# Designing an antibody against gas vesicle protein F

The surface that the binder covers on gas vesicle protein F (gvpF) of Haloferax mediterranei is made of helices, strands and loops, and it mixes charged, polar and aromatic side chains.

Target sequence: MSDNLYTYGVIEQEDIELEIDGVAGAERVYTVDYRTLSAVVSDIDTTDPERTDEDVQVHNTVLQHVLEYDGGRTVVPMSFGMAFKNGRTLKGVMRGARRALRSALNDIEGTVELGVKIITSSEGGVSHDAIRADIGDRLSELSINETENDLFSDRLVVNKSYLVARDRRDDFDAAIDTIEEEYGDELTVQYTGPWAPYNFVDIHIGADQQRGR

Starting antibody Fv: VH: EVQLVESGGGLVKPGGSLRLSCAASGFTFSSYAMSWVRQTPEKRLEWVATISSGGSYTYFPDSVQGRFTISRDNAKNSLYLQMNSLRAEDTAVYYCARQKTYEFWSGYRAFDIWGQGTTVTVSS VL: DIVMTQTPLSLSVTPGQPASISCKSSQRLYHHYGENYLNWYLQKPGQSPQLLIYYVSNRFSGVPDRFSGSGSGTDFTLKISRVEAEDVGVYYCMQGIHLPYTFGGGTKVEIK

Predicted structure:
Amino acid sequence: MSDNLYTYGVIEQEDIELEIDGVAGAERVYTVDYRTLSAVVSDIDTTDPERTDEDVQVHNTVLQHVLEYDGGRTVVPMSFGMAFKNGRTLKGVMRGARRALRSALNDIEGTVELGVKIITSSEGGVSHDAIRADIGDRLSELSINETENDLFSDRLVVNKSYLVARDRRDDFDAAIDTIEEEYGDELTVQYTGPWAPYNFVDIHIGADQQRGR
Amino acid sequence: EVQLVESGGGLVKPGGSLRLSCAASGFTFSSYAMSWVRQTPEKRLEWVATISSGGSYTYFPDSVQGRFTISRDNAKNSLYLQMNSLRAEDTAVYYCARQKTYEFWSGYRAFDIWGQGTTVTVSS
Amino acid sequence: DIVMTQTPLSLSVTPGQPASISCKSSQRLYHHYGENYLNWYLQKPGQSPQLLIYYVSNRFSGVPDRFSGSGSGTDFTLKISRVEAEDVGVYYCMQGIHLPYTFGGGTKVEIK
């Protein structure tokens, strides 16, 4: 049995054990406690896991499952590839990051992240500003916070992540449905989530503190 | 048109204090983490401070930790840098910079919009 | 701290000719999807820096396709396939994953 631990994210202290697929072929996801925090982990045979598209998807699937499992919880997600030699090393990193992790958990408590991309069928810049303003006002009122992501195409007029309270999620869903109905074939809406609020926390500390990388 | 405009630079003696401001326009300021980056007289670029979009987190390199404070007022679309106990090596052009948002789980940081800069000179 | 070392310190290039700038990190830069968190900036004379390339190889909005980035691990390269007069300035690489964020020392590109 390897002592190495692959880390997906951090939650309020809670004992969780799940028999689900994990990174690098892991078959179990569980928690390691440090004070009032728990790291969500799997066993792994290396501290430098290979980054593949498949395992990145597995990492995200584990986070999404933990986010929603057994009534849901607040999850501070970690970047792919954070693996530690043993529980002692992991707890040392959590100790060094304790204040930042606690602050992040408090900031995103009871929330999920939802992604929205709006792609127009038209090529007009002026109509883009009007659509952006209309949709922005409607969705921002239903969210706690939002971030803009890259607009990498002239047809991509909204690319935002929204921080939404769990009890407002049905209202947000309904707003998306209403937008789709009102604009019809003028827009394509790509609506994703729920995700752990990755865009609403600054999680750099694991990479700086990881032994050997 | 996205814009960042710095102000508050000037000449100050070692040990003094100075407060820089950055006015943002043309984008939803509260959606972005913001940073200060300085350029020394030798043209080296140095990251100075970052604050999260809601203001909950601040980060500094060791060279300014404990001397500089970063803050924001999202209602006024403004970013601030309070610089205390200034030293000659703090002499630089200070840029306000907008950070690209993370893609999920990447931890990635890049500065996609920069202001014009404001000059701070620390000299006796 | 991760040291970012750029070479050369300066380039003098005939218009229309290619240019290549190297950036080496003191540690490997791991990231999701096999991309490294390595950015390139251009500071034209009298201007503030502007983002050119992010995630090693992704051109920022409005950047011409004559600019390309590549590399992995510790070794990264910015190439300009045909240098134009407007490309004059100082190019900086930056790593944006490990605190503190660090920049290379810059490469000045001039036209002969």

Binder residues carry the prefix H: for the heavy chain or L: for the light chain, and residues without a prefix belong to the target. Numbering is sequential along each chain. All structures and outcomes come from computation, and none has been measured in an experiment. Each variant is compared with the working design, the best so far. At first this is the starting antibody, which cannot be placed reliably on the target.

## Variant 1: N to K at position L:58, L to R at position L:99

Predicted binding after these edits is as poor as that of the working design. Both add positive charge, in CDR-L2 and CDR-L3, but no dependable binding mode emerges, and neither is kept.

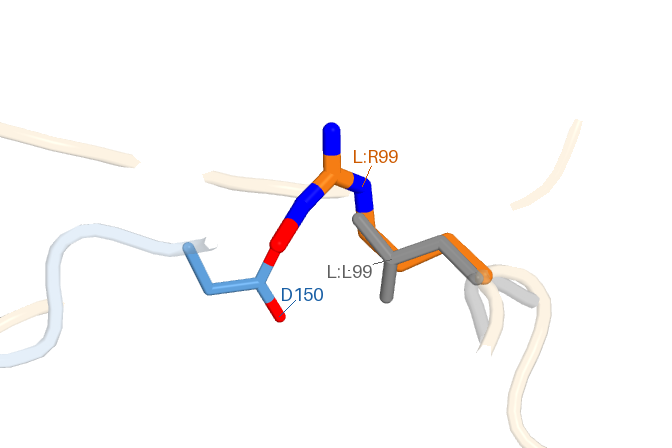
L to R at position L:99 near D150, with the old binder laid onto the new pose, the old side chain gray, the new one orange and the target blue. These views use one predicted model apiece and draw its polar contacts as dashes; the text goes by what most predictions agree on, which may be fewer bonds.

## Variant 2: F to A at position L:60, L to R at position L:99

This variant should bind as poorly as the working design. Pairing the arginine with the loss of a CDR-L2 ring leaves the placement uncertain, so both edits are dropped.

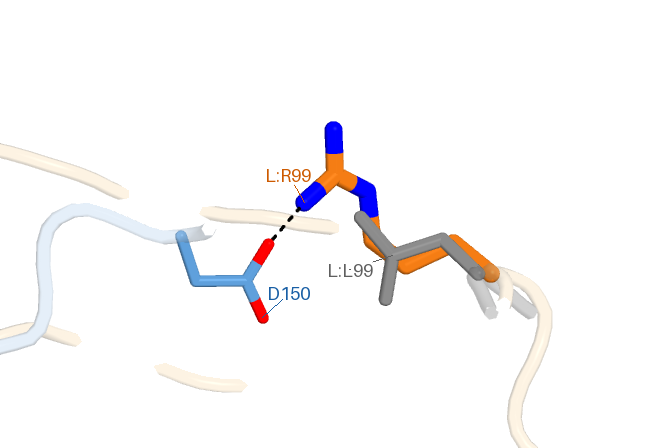
L to R at position L:99 near D150, with the old binder overlaid on the new pose.

## Variant 3: G to D at position L:34

With this edit in place, the target is predicted to be engaged as poorly as before. The CDR-L1 aspartate yields no trustworthy contacts to interpret, and the starting antibody stays.

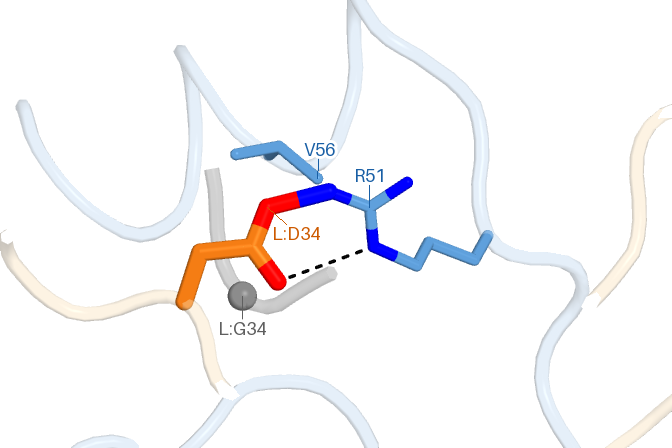
G to D at position L:34 near R51 and V56, with the old binder overlaid on the new pose.

## Variant 4: E to D at position H:103, G to D at position H:107, H to N at position L:32, N to K at position L:58

Predicted binding after these edits is far better than that of the working design, and all four are kept. The antibody now adopts a definite position. In CDR-H3, H:D107 rests against the target loop residue F152, which H:D103 grazes. In CDR-L1, L:N32 hydrogen-bonds to N199, while L:K58 forms a salt bridge with D53 on a helix. That lysine did not suffice in variant 1, so the credit belongs to the group.

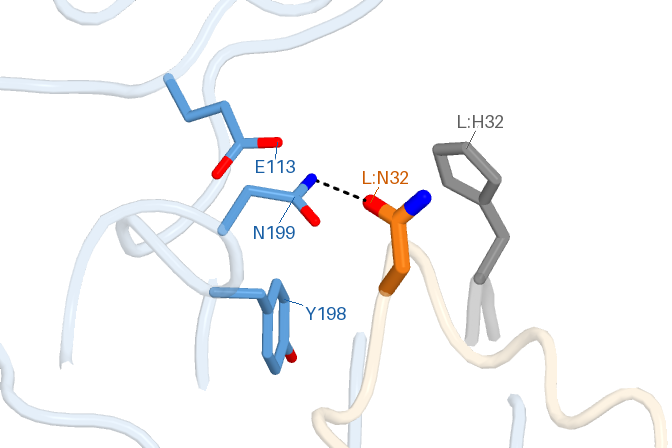
H to N at position L:32 near E113, Y198 and N199, with the old binder overlaid on the new pose.

## Variant 5: S to K at position H:31, K to T at position H:100, T to Y at position H:101, L to R at position L:99

This variant is expected to bind far more avidly than the working design, and replaces it. L:R99 lies against D150 as leucine did, and adds a salt bridge. H:Y101 trades threonine's faint contact with F152 for packing against S153. Positions H:31 and H:100 make no lasting contact before or after.

Nearby, H:T50 and H:Q99 close in on F152 and H:Y57 hydrogen-bonds to the L156 backbone, while H:S52 leaves S153. The arginine plausibly helps once a settled pose holds it beside D150, which variants 1 and 2 lacked, but its share is not isolated.

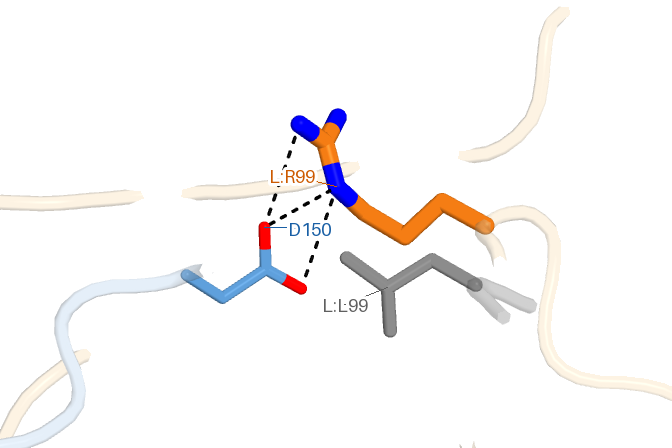
L to R at position L:99 beside D150.

## Variant 6: G to N at position L:34, I to T at position L:97

With these edits, the target is predicted to be engaged about as well as by the working design, so neither is kept. Glycine only brushes R51, V56 and N60. L:N34 hydrogen-bonds through its backbone to R51, bonds also to H59, N60, Y198 and the F80 backbone, and nestles against S79, F80 and Y198. Position L:97 has no stable contact either way.

Elsewhere, H:Y57 and H:Y102 gain packing, but H:F104 loses its hold on S153 and R155, which may offset the gains.

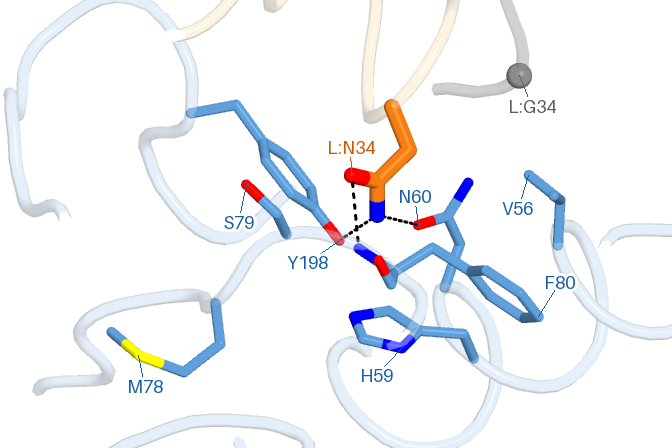
G to N at position L:34 among H59, N60, S79, F80 and Y198, with the old binder overlaid on the new pose.

## Variant 7: Q to H at position H:99, S to K at position H:106

Computed binding after these CDR-H3 edits is better than that of the working design, and both carry forward. H:H99 meets F152 as glutamine did, and its flat ring may suit the phenyl group better. Position H:106 has no steady partner with either residue, while H:Y57 gains contact with S153. Either edit could be responsible.

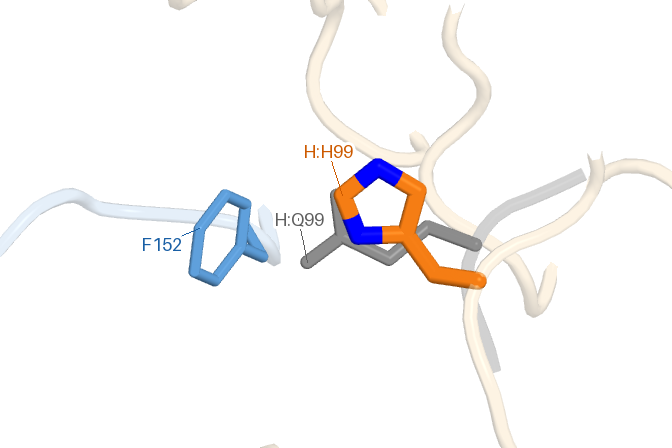
Q to H at position H:99 beside F152.

## Variant 8: Y to E at position H:101, I to T at position L:97

This variant is expected to bind less avidly than the working design, and is discarded. H:Y101 has by now lost its steady contact, and neither position holds the target before or after editing. The effect looks indirect: H:W105 leaves K117, H:F104 takes over the backbone hydrogen bond, and H:Y57 switches from R132 to H128. Exchanging a ring for a charge may disturb CDR-H3.

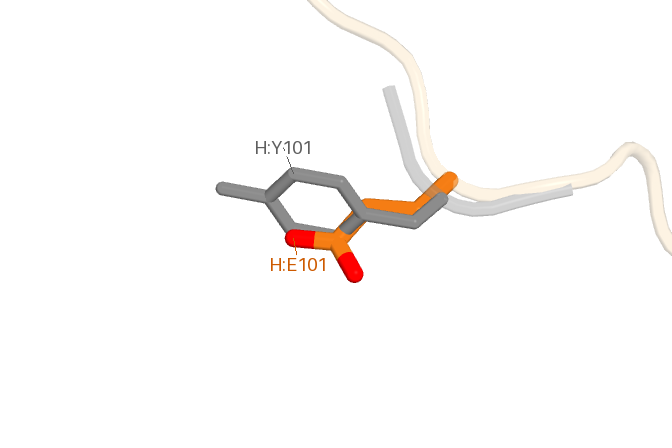
Y to E at position H:101, with no target residue close enough to draw.

## Variant 9: N to D at position L:36

With this CDR-L1 edit, modelled engagement is about as good as that of the working design, which stays. A glancing contact with R51 becomes a salt bridge, and L:K24 pairs with D208. However, L:Y30 leaves Y198 and L:Y33 loses its backbone bond to N60. These losses, or the cost of stripping water from charges, may cancel the benefit.

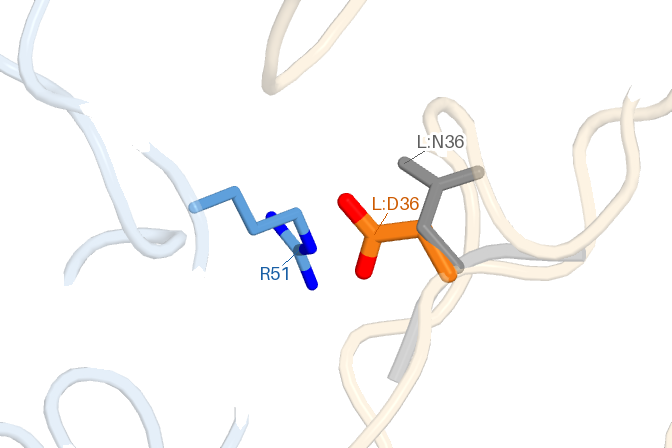
N to D at position L:36 beside R51.

## Variant 10: S to H at position H:35, F to A at position L:60, I to T at position L:97

Predicted binding after these edits is better than that of the working design, and all three are adopted. H:H35 in CDR-H1 just reaches F152, where serine had no steady contact. Neither light-chain position holds the target before or after. The gain may come from neighbors: H:R109 forms a salt bridge with D150, H:Y102 meets L156, and the H:F104 backbone bonds to K117.

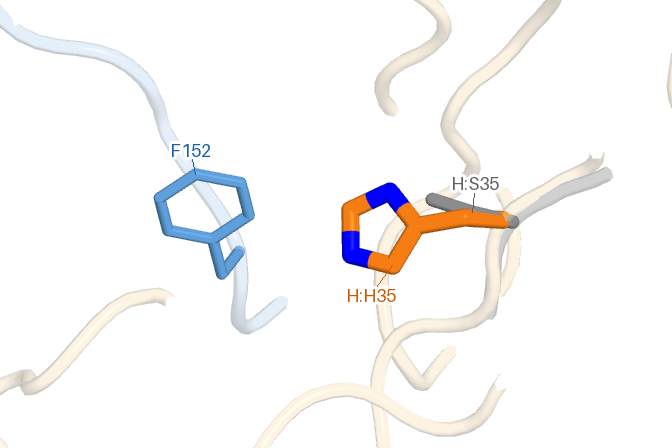
S to H at position H:35 beside F152.

## Variant 11: I to V at position H:113, N to S at position L:32, G to N at position L:34

This variant is expected to bind slightly more avidly than the working design, and succeeds it. L:S32 hydrogen-bonds to N199, which asparagine by now only skims. L:N34 retains glycine's backbone bond to R51, adds bonds to H59, N60 and the F80 backbone, and lies against S79 and F80. Position H:113 makes no lasting contact.

An amide both donates and accepts hydrogen bonds, which suits this polar site. Yet, taken with variant 6, the result suggests that its many contacts bring little net gain.

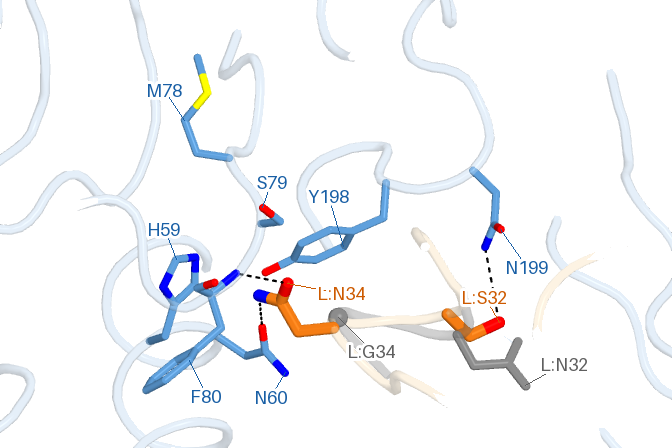
G to N at position L:34 and N to S at position L:32, with H59, N60, S79, F80 and N199.

## Variant 12: S to A at position H:56, H to F at position H:99, Y to L at position L:101

With these edits, the target is predicted to be engaged worse than by the working design, and none is kept. In CDR-H2, H:A56 retains the packing and backbone bond to D154 but loses serine's side-chain bond. In CDR-L3, leucine loses tyrosine's bond to D150. H:F99 still touches F152. The missing hydroxyls are a likely cause, although contacts also shift around H:S52 and H:Y57.

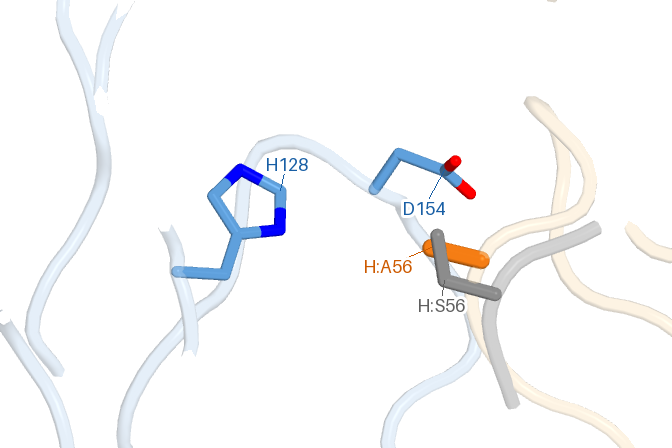
S to A at position H:56 near H128 and D154.

## Variant 13: Y to H at position H:108, N to D at position L:36

Computed binding after these edits is slightly worse than that of the working design, which stays. L:D36 again forms a salt bridge with R51, while H:H108 loses tyrosine's light touch on D53. Because the aspartate alone was neutral in variant 9, the histidine is the likelier cause.

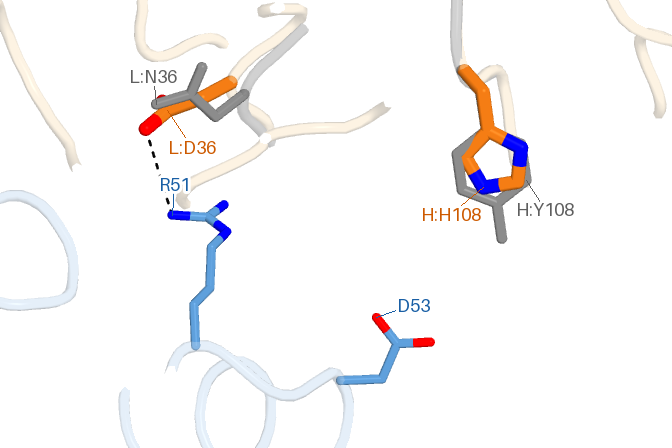
N to D at position L:36 and Y to H at position H:108, with R51 and D53.

## Variant 14: K to S at position H:106, Y to H at position H:108, S to N at position L:32

This variant is expected to bind slightly less avidly than the working design, and is set aside. L:N32 keeps the bond to N199 and adds one to S161, position H:106 still lacks a partner, and H:H108 again loses D53. A second small decline with this histidine suggests a preference for tyrosine, though neither variant isolates it.

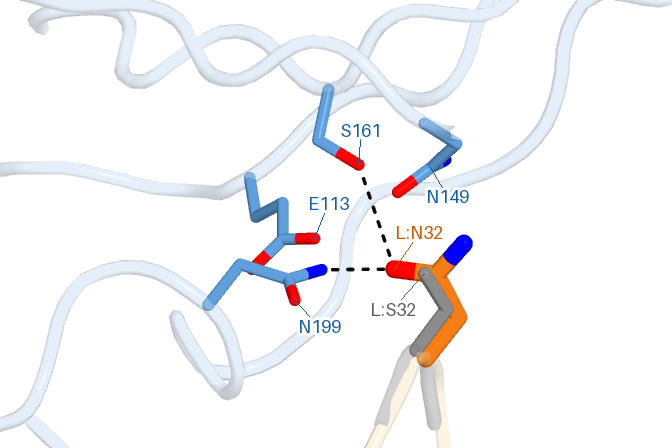
S to N at position L:32 near E113, N149, S161 and N199.

## The final design

Variant 11 is the best overall, with a confidently modelled interface and far better predicted binding than the starting antibody.

Final sequences: VH: EVQLVESGGGLVKPGGSLRLSCAASGFTFSKYAMHWVRQTPEKRLEWVATISSGGSYTYFPDSVQGRFTISRDNAKNSLYLQMNSLRAEDTAVYYCARHTYYDFWKDYRAFDVWGQGTTVTVSS VL: DIVMTQTPLSLSVTPGQPASISCKSSQRLYHSYNENYLNWYLQKPGQSPQLLIYYVSKRASGVPDRFSGSGSGTDFTLKISRVEAEDVGVYYCMQGTHRPYTFGGGTKVEIK

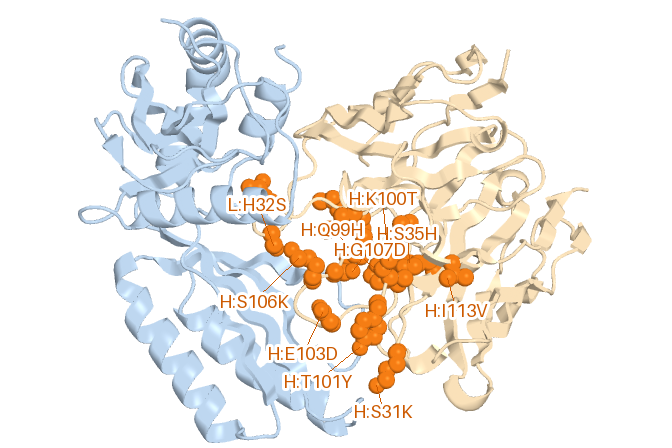
The final complex, with the target pale blue, the binder pale orange and side chains that differ from the start as orange spheres.

## What gvpF wants from a binder

The predictions favor a close grip on the target segment from D150 to L156. F152 is surrounded by H:A33, H:T50, H:H99, H:D107 and H:R109, while the aromatic H:Y57, H:Y102 and H:F104 cover its neighbors. D150 takes positive charges from L:R99 and H:R109 and a hydroxyl from L:Y101. D154 takes hydrogen bonds from the small serines and glycines at H:52 to H:56.

On the light chain, they also favor lysine at L:58 opposite D53, a small polar residue at L:32 for N199, and tyrosine at L:33 against E113, W195 and Y198. Asparagine at L:34 fits beside H59 and N60, for a slight benefit at most.

The predictions disfavor removing the hydroxyls at H:56 and L:101, placing glutamate at H:101 and, more mildly, placing histidine at H:108, although each caution rests on combined edits. An extra salt bridge from L:36 to R51 brings no predicted gain.